Scientist: A phenylalanine on a helix of Pcc1, a transcription factor from rosids, sits beneath a cluster of side chains from our starting nanobody. What surrounds it?

The target sequence is: MATPPQWEFSCDMEMYFGSEENASIVYAALAVDKELQPDKVKRLMTVSDGKLSVHFEATEARFLRASFSAFVDVLTLATKTIEEFGQVMKL

The starting nanobody is: EVQLVESGGGLVQPGGSLRLSCAASRFPFQYIAMYWVRQAPGKGLEWVSEISHDGSDTKYPDSVKGRFTISRDNAKNTLYLQMNSLRPEDTAVYYCAALLRFSSSSSDFALQYRGQGTLVTVSS

This is the structural model for those sequences.
Amino acid sequence: MATPPQWEFSCDMEMYFGSEENASIVYAALAVDKELQPDKVKRLMTVSDGKLSVHFEATEARFLRASFSAFVDVLTLATKTIEEFGQVMKL
Amino acid sequence: EVQLVESGGGLVQPGGSLRLSCAASRFPFQYIAMYWVRQAPGKGLEWVSEISHDGSDTKYPDSVKGRFTISRDNAKNTLYLQMNSLRPEDTAVYYCAALLRFSSSSSDFALQYRGQGTLVTVSS
């Protein structure tokens, strides 16, 4: 018996880092965080050719908001790290 | 959390020009595509422009193509919309936004990743 779709809320984001190395570093930082409520939120991430793609699904908009906000916080930290040690150090 | 602050709106006569700005903070602006959207009084949101993370690709609906130009300065974390040849039907609150898209049930969530808006009024 098929149940009604529970995952009514979704969003996608693509991020472009210019190199596979930088994309992989950011991916690794984000992958450390496991989804705490897998029955309410799912996250799928892929990295390819310097691009990181993420897809979120959630049973409620508030869970989508909370998970995506937390993801952006970690993403921001990871991108600042690669900028401070990779790009700034070369100057 | 993400912060987006629009500015540059105002009252302008038909045929006039305005430049909108959006100051972005607390997310990695330079890696992410950005959007302008608008909401006319009593209407739903309309996508007005899209720009890729590095500025190399821009898109516009036919209603504004040739009149509006989106741009970005990643060094200043700032998004711009140059609006020329303004018409009364361009009157709206303009928002910048940082997300690619949502399902139909997520429209309220998309509004959470936009600024407070800046009002553009085109009137004689």

Colleague: That is target F68, on a helical face beside a strand. Binding has not been measured, so every structure and outcome here is a computed prediction. The binder's CDR3 loop covers F68 and reaches the strand near target C11, while CDR1 spans from target Y16 on the strand to T79 on the helix. Numbering is sequential along each chain, with no antibody scheme.

Scientist: What does F102→R in CDR3 do?

Colleague: It is predicted to be harmful. Binder F102 rests against target C11, and with arginine the complex has no reliable pose. A charged group may suit that small, fairly nonpolar neighbour poorly, but the cause is uncertain. The starting design remains the incumbent, the best so far and the base for each new candidate.

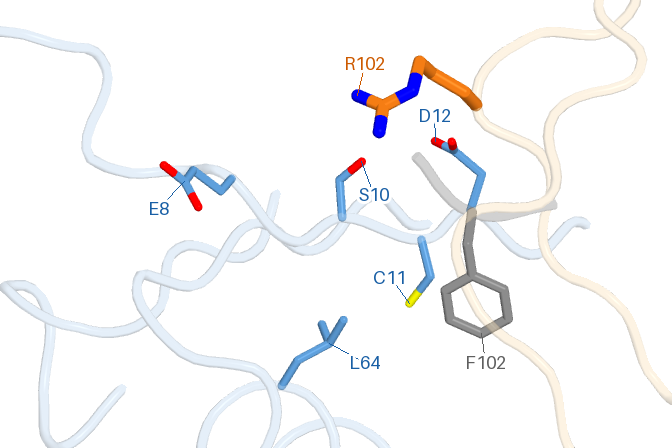
F102→R is overlaid on the earlier pose, with the old side chain gray, the new one orange and target residues including S10, C11 and D12 blue. In every panel, a dashed line is a polar contact in that particular model; the description keeps to bonds found in a majority of the models.

Scientist: And Y31→F + F102→V, in CDR1 and CDR3?

Colleague: The pair is predicted to be harmless, though no better, so the incumbent stays. Without a hydroxyl, binder F31 loses the hydrogen bond to target E83 but keeps its backbone bond to Y16 and its packing against F17 and T79. Binder V102 only grazes the strand. Binder S103 gains hydrogen bonding to the target S10 backbone, while binder Y113 loses its bond to target S69.

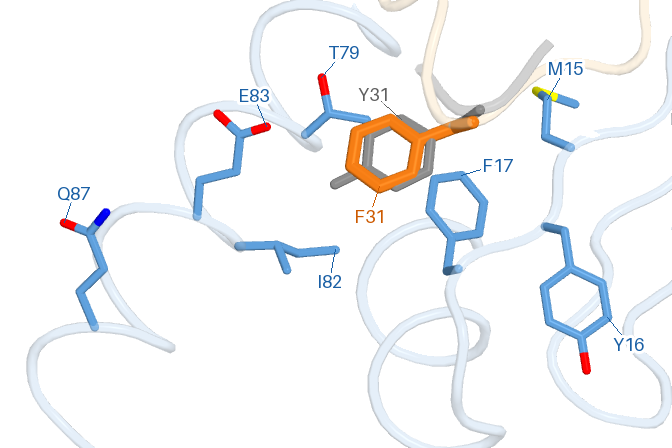
Y31→F is shown near target Y16, F17, T79 and E83.

Scientist: What about Y31→F alone?

Colleague: This too is predicted to be harmless, and it is not kept. The ring still lies against target F17 and T79, now also meeting Y16 and M89, and the backbone bond holds. The hydroxyl's bond to target E83 therefore seems dispensable.

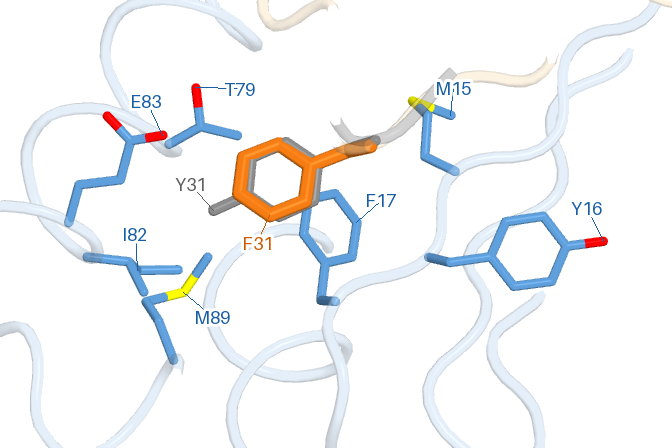
Y31→F appears with target Y16, F17, T79 and M89.

Scientist: How does the neighbouring mutation I32→Y fare?

Colleague: It is predicted to be very harmful. Binder I32 nestles against target M13 and M15, whereas the tyrosine candidate cannot be placed with confidence. Those methionines form a greasy surface, where burying a hydroxyl without a partner may be costly.

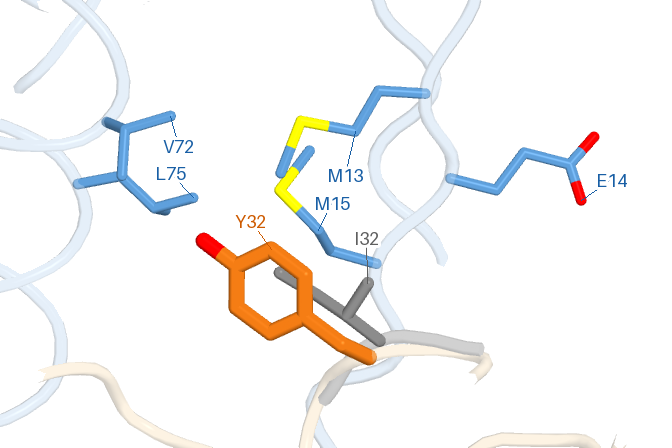
I32→Y is drawn beside target M13, M15 and L75.

Scientist: What happens with Y31→K + S103→L?

Colleague: Together they are predicted to be strongly harmful. In the incumbent, binder Y31 covers target F17 and T79, and S103 in CDR3 hydrogen-bonds to the backbone of target E8. The candidate has no dependable pose. Lysine brings charge to a largely nonpolar patch and leucine removes a hydroxyl, so either or both could be responsible.

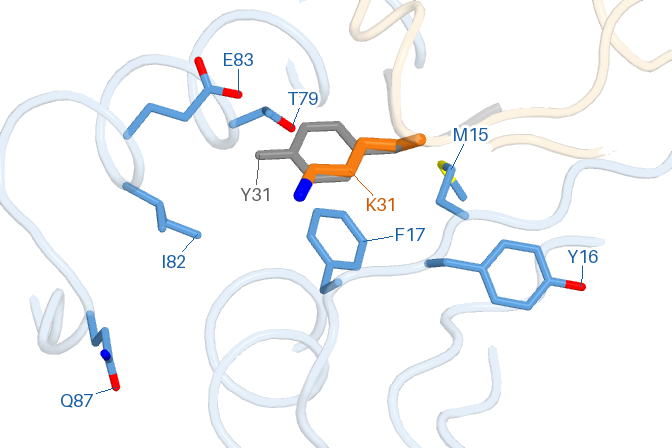
Y31→K is shown among target M15, F17, T79 and E83.

Scientist: And F109→Y in CDR3?

Colleague: That is predicted to be harmless, leaving the incumbent in place. Binder F109 contacts target C11, L64, R65 and F68. Tyrosine keeps L64 and otherwise shifts to target F9 and A61, while binder Y113 loses its bond to target S69. One set of packing partners appears about as good as the other.

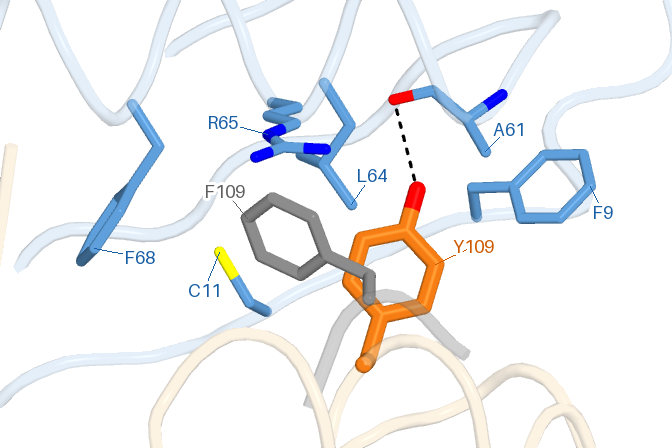
F109→Y appears with target F9, A61, L64 and F68.

Scientist: What does R26→N do in CDR1?

Colleague: It is predicted to be harmless and is not carried forward. The arginine only brushes target V72 and T76, and asparagine just brushes T76, so the positive charge probably contributes little. Binder Y113 again lets go of target S69 at no evident cost.

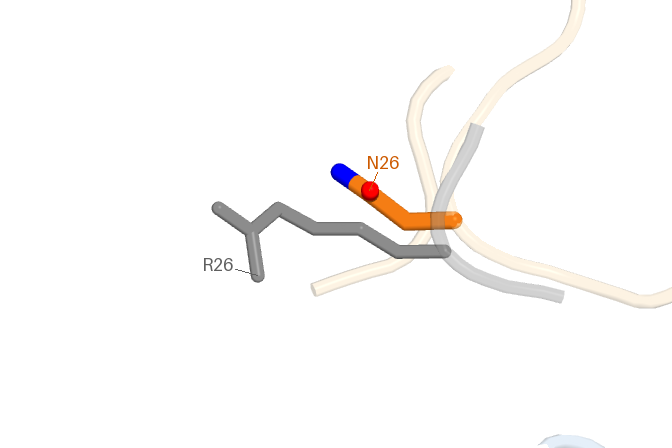
R26→N is shown with no target residue close enough to draw.

Scientist: How about Y31→I?

Colleague: Harmless is the prediction, and the incumbent stands. Isoleucine gives up target T79 and E83 but packs against M15, Y16, F17 and L75, retaining the backbone bond to Y16. Binder Y113 loses its bond here too. A sizeable aliphatic side chain can apparently stand in for the ring on this hydrophobic patch.

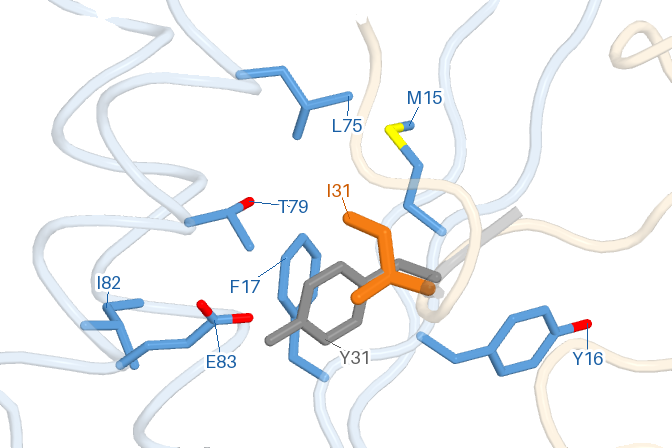
Y31→I is drawn with target M15, Y16, F17 and L75.

Scientist: And F102→K?

Colleague: Lysine is predicted to be harmless, but it is not adopted. It gives up the phenylalanine's contact with target C11 and finds no lasting partner, while binder A33 gains a backbone hydrogen bond with target E14. Positive charge alone thus cannot explain the arginine result, and the contacts do not settle why the two differ.

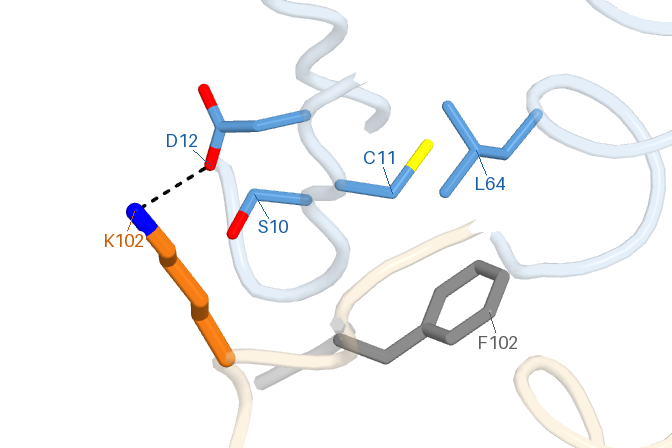
F102→K is shown near target S10, C11 and D12.

Scientist: What comes of P28→H in CDR1?

Colleague: The mutation is predicted to be harmful. Binder P28 fits against L75, T76 and T79 on the target helix, and histidine leaves the pose uncertain. Proline is compact and restricts the backbone, so it may both match this surface and hold the loop in shape.

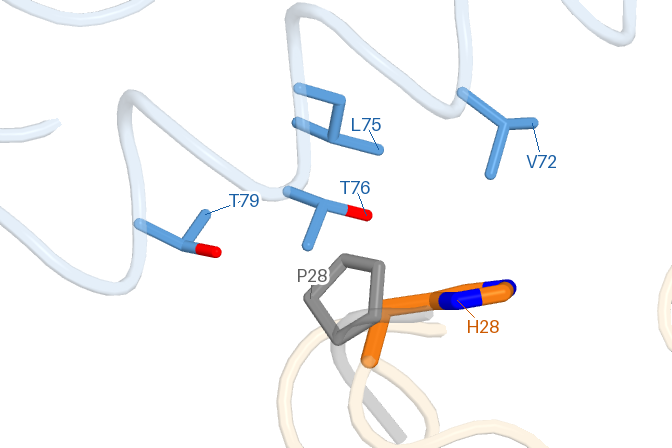
P28→H appears beside target V72, L75, T76 and T79.

Scientist: And P28→T + Q112→W?

Colleague: This combination is predicted to be severely harmful. It replaces both the proline on the helix and the CDR3 glutamine that leans on target R65, and no trustworthy pose emerges. Lost loop rigidity or tryptophan's bulk could be at fault, but their effects cannot be separated.

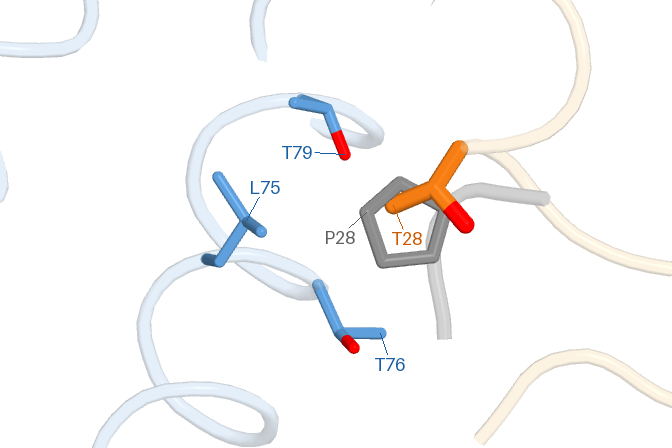
P28→T is drawn against target L75, T76 and T79.

Scientist: What about L100→N + R101→K in CDR3?

Colleague: The pair is predicted to be helpful, and this candidate becomes the incumbent. Before, binder L100 lies against target E14 and R101 hardly reaches the strand. Now N100 makes a backbone-to-backbone hydrogen bond with target D12, and K101 packs against that aspartate and forms a salt bridge with it. Binder A33 also gains a backbone bond with target E14, though Y113 loses its bond to target S69. Pairing along the strand, backed by complementary charge, plausibly explains the gain, but this candidate cannot apportion the credit.

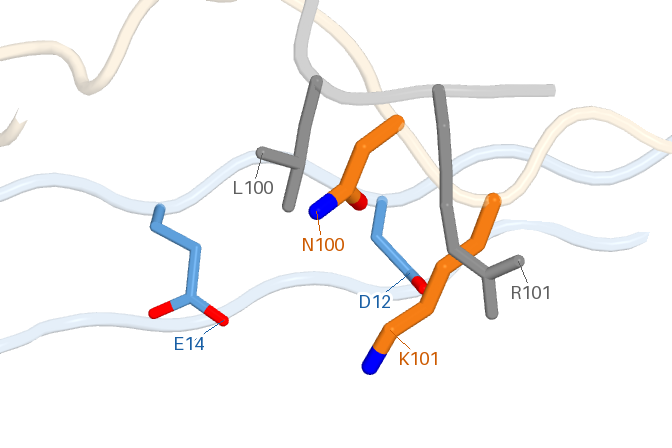
L100→N + R101→K is shown with target D12 and E14.

Scientist: On that incumbent, how does Y31→R + S106→V do?

Colleague: It is predicted to be very harmful. Binder Y31 packs against target F17, T79 and E83, whereas S106 in CDR3 merely skims target E8, F9 and S10. The candidate has no convincing pose. As with lysine, charge at binder position 31 is a reasonable suspect, but each comes with a second mutation.

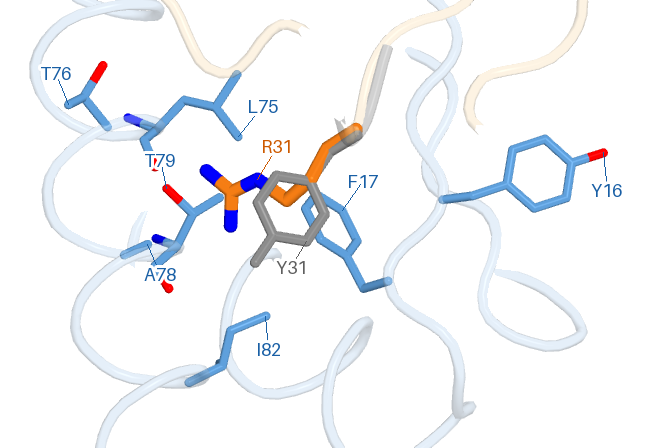
Y31→R is overlaid on the earlier pose near target Y16, F17, L75 and T79.

Scientist: And I32→F?

Colleague: Phenylalanine is predicted to be helpful, and it joins N100 and K101 in the incumbent. Where isoleucine touches target M13, the ring reaches M15 and L75, bridging strand and helix, although binder F109 slips off target R65 and F68. A larger nonpolar group probably fills this space better. The contrast with tyrosine points to the hydroxyl, with the caveat that the tyrosine candidate has the original CDR3.

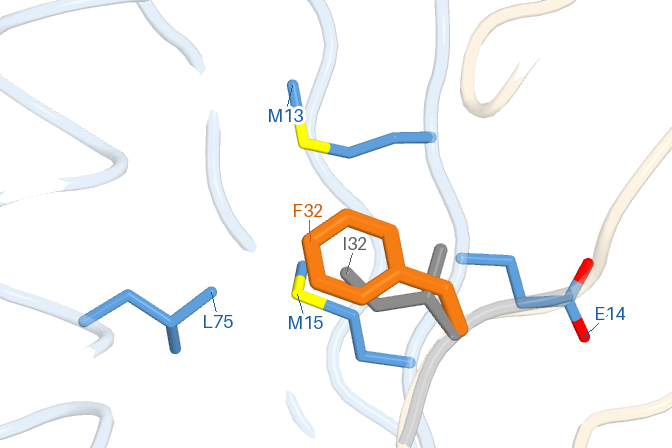
I32→F appears among target M13, E14, M15 and L75.

Scientist: What does F102→T do now?

Colleague: It is predicted to be harmful, so phenylalanine stays. Threonine actually packs against target S10 and C11, which binder F102 now only grazes, and binder Q112 gains a hydrogen bond to target R65. However, binder K101 loses its packing against target D12. That loss may matter, but the contacts give no clear explanation.

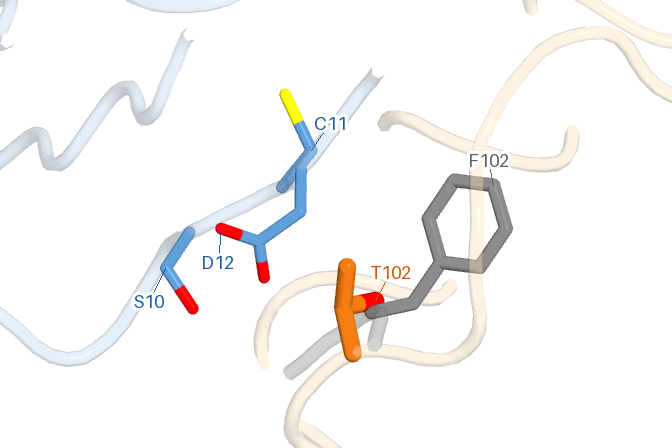
F102→T is drawn beside target S10, C11 and D12.

Scientist: What about N100→L, restoring the starting residue?

Colleague: The reversal is predicted to be strongly harmful. Leucine packs against target C11 and M13, but the backbone bond to D12 disappears. So do the bonds from binder A33 to target E14 and binder S103 to target E8. Even easing a like-charge approach between binder E50 and target E14 does not compensate. This isolates N100 as important in the incumbent. Since its bond uses the backbone, asparagine probably acts by favoring a loop shape that can pair with the strand.

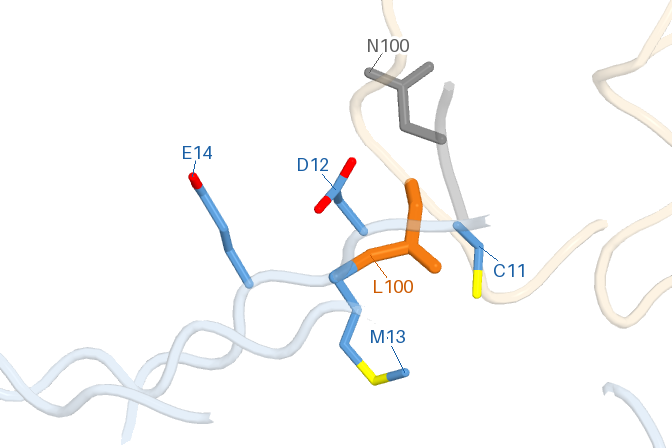
N100→L is shown along target C11, D12, M13 and E14.

Scientist: How does P28→Y fare?

Colleague: Tyrosine there is predicted to be very harmful. It leaves the proline's partners L75 and T76 and lies farther along the target helix, against T79, K80 and E83. Binder framework residue V2 also loses target V72. The ring seems unable to reproduce proline's close fit, in keeping with the histidine result.

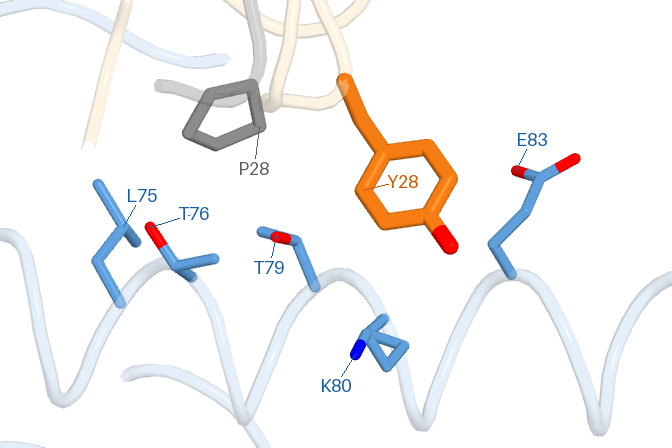
P28→Y appears with target L75, T76, T79, K80 and E83.

Scientist: And Y31→V?

Colleague: Valine is predicted to be harmful and is not kept. It retains the backbone bond to target Y16 and packs against M15 and F17, but loses T79 and E83. Isoleucine loses those too yet reaches target L75, so valine may simply be too small to cover the patch.

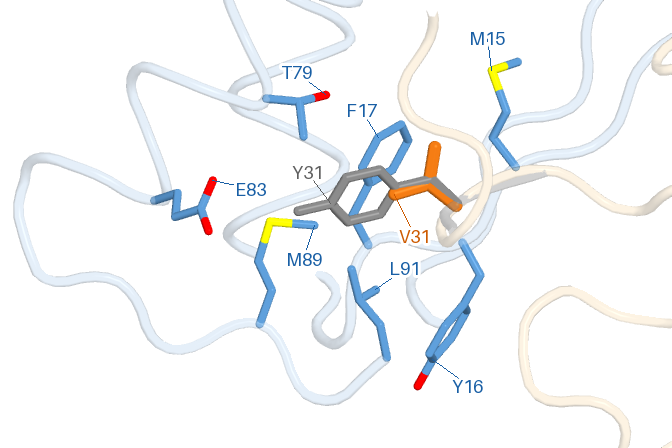
Y31→V is drawn near target M15, Y16, F17 and T79.

Scientist: Which design is best overall?

Colleague: The incumbent carrying I32→F + L100→N + R101→K. It is predicted to be far better than the start, with moderate confidence in the modelled interface.

Its sequence is: EVQLVESGGGLVQPGGSLRLSCAASRFPFQYFAMYWVRQAPGKGLEWVSEISHDGSDTKYPDSVKGRFTISRDNAKNTLYLQMNSLRPEDTAVYYCAALNKFSSSSSDFALQYRGQGTLVTVSS

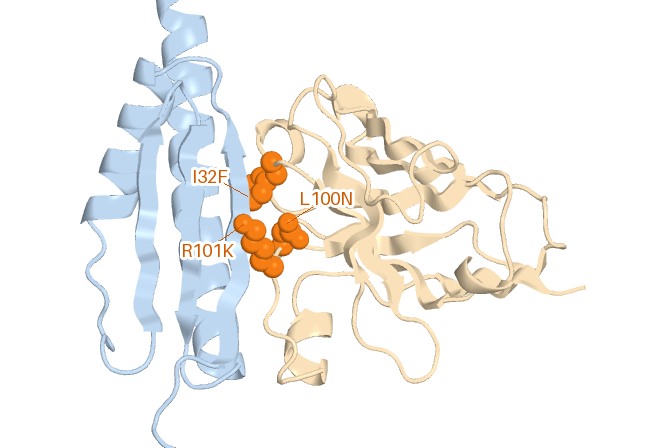
The whole final complex shows the target in pale blue and the binder in pale orange, with side chains that differ from the start as orange spheres.

Scientist: So what does this target want from a binder?

Colleague: The predictions favor backbone pairing along its strand: binder Y31 with target Y16, A33 with E14, N100 with D12 and S103 with S10. Asparagine is strongly preferred to leucine at binder position 100, and lysine at 101 complements target D12, though its separate contribution is untested.

They also favor well-fitted nonpolar side chains in CDR1: proline at 28 against the helix, tyrosine, phenylalanine or isoleucine at 31 over target F17, and phenylalanine at 32 between target M15 and L75. Binder V2, L99 and Y113 cover target F68, and binder position 109 accepts phenylalanine or tyrosine beside target L64.

In the binder, they argue against replacing P28, putting tyrosine at 32, shrinking 31 to valine and, less certainly, placing a positive charge at 31. Arginine and threonine are disfavored at 102, although that position follows no simple chemical rule.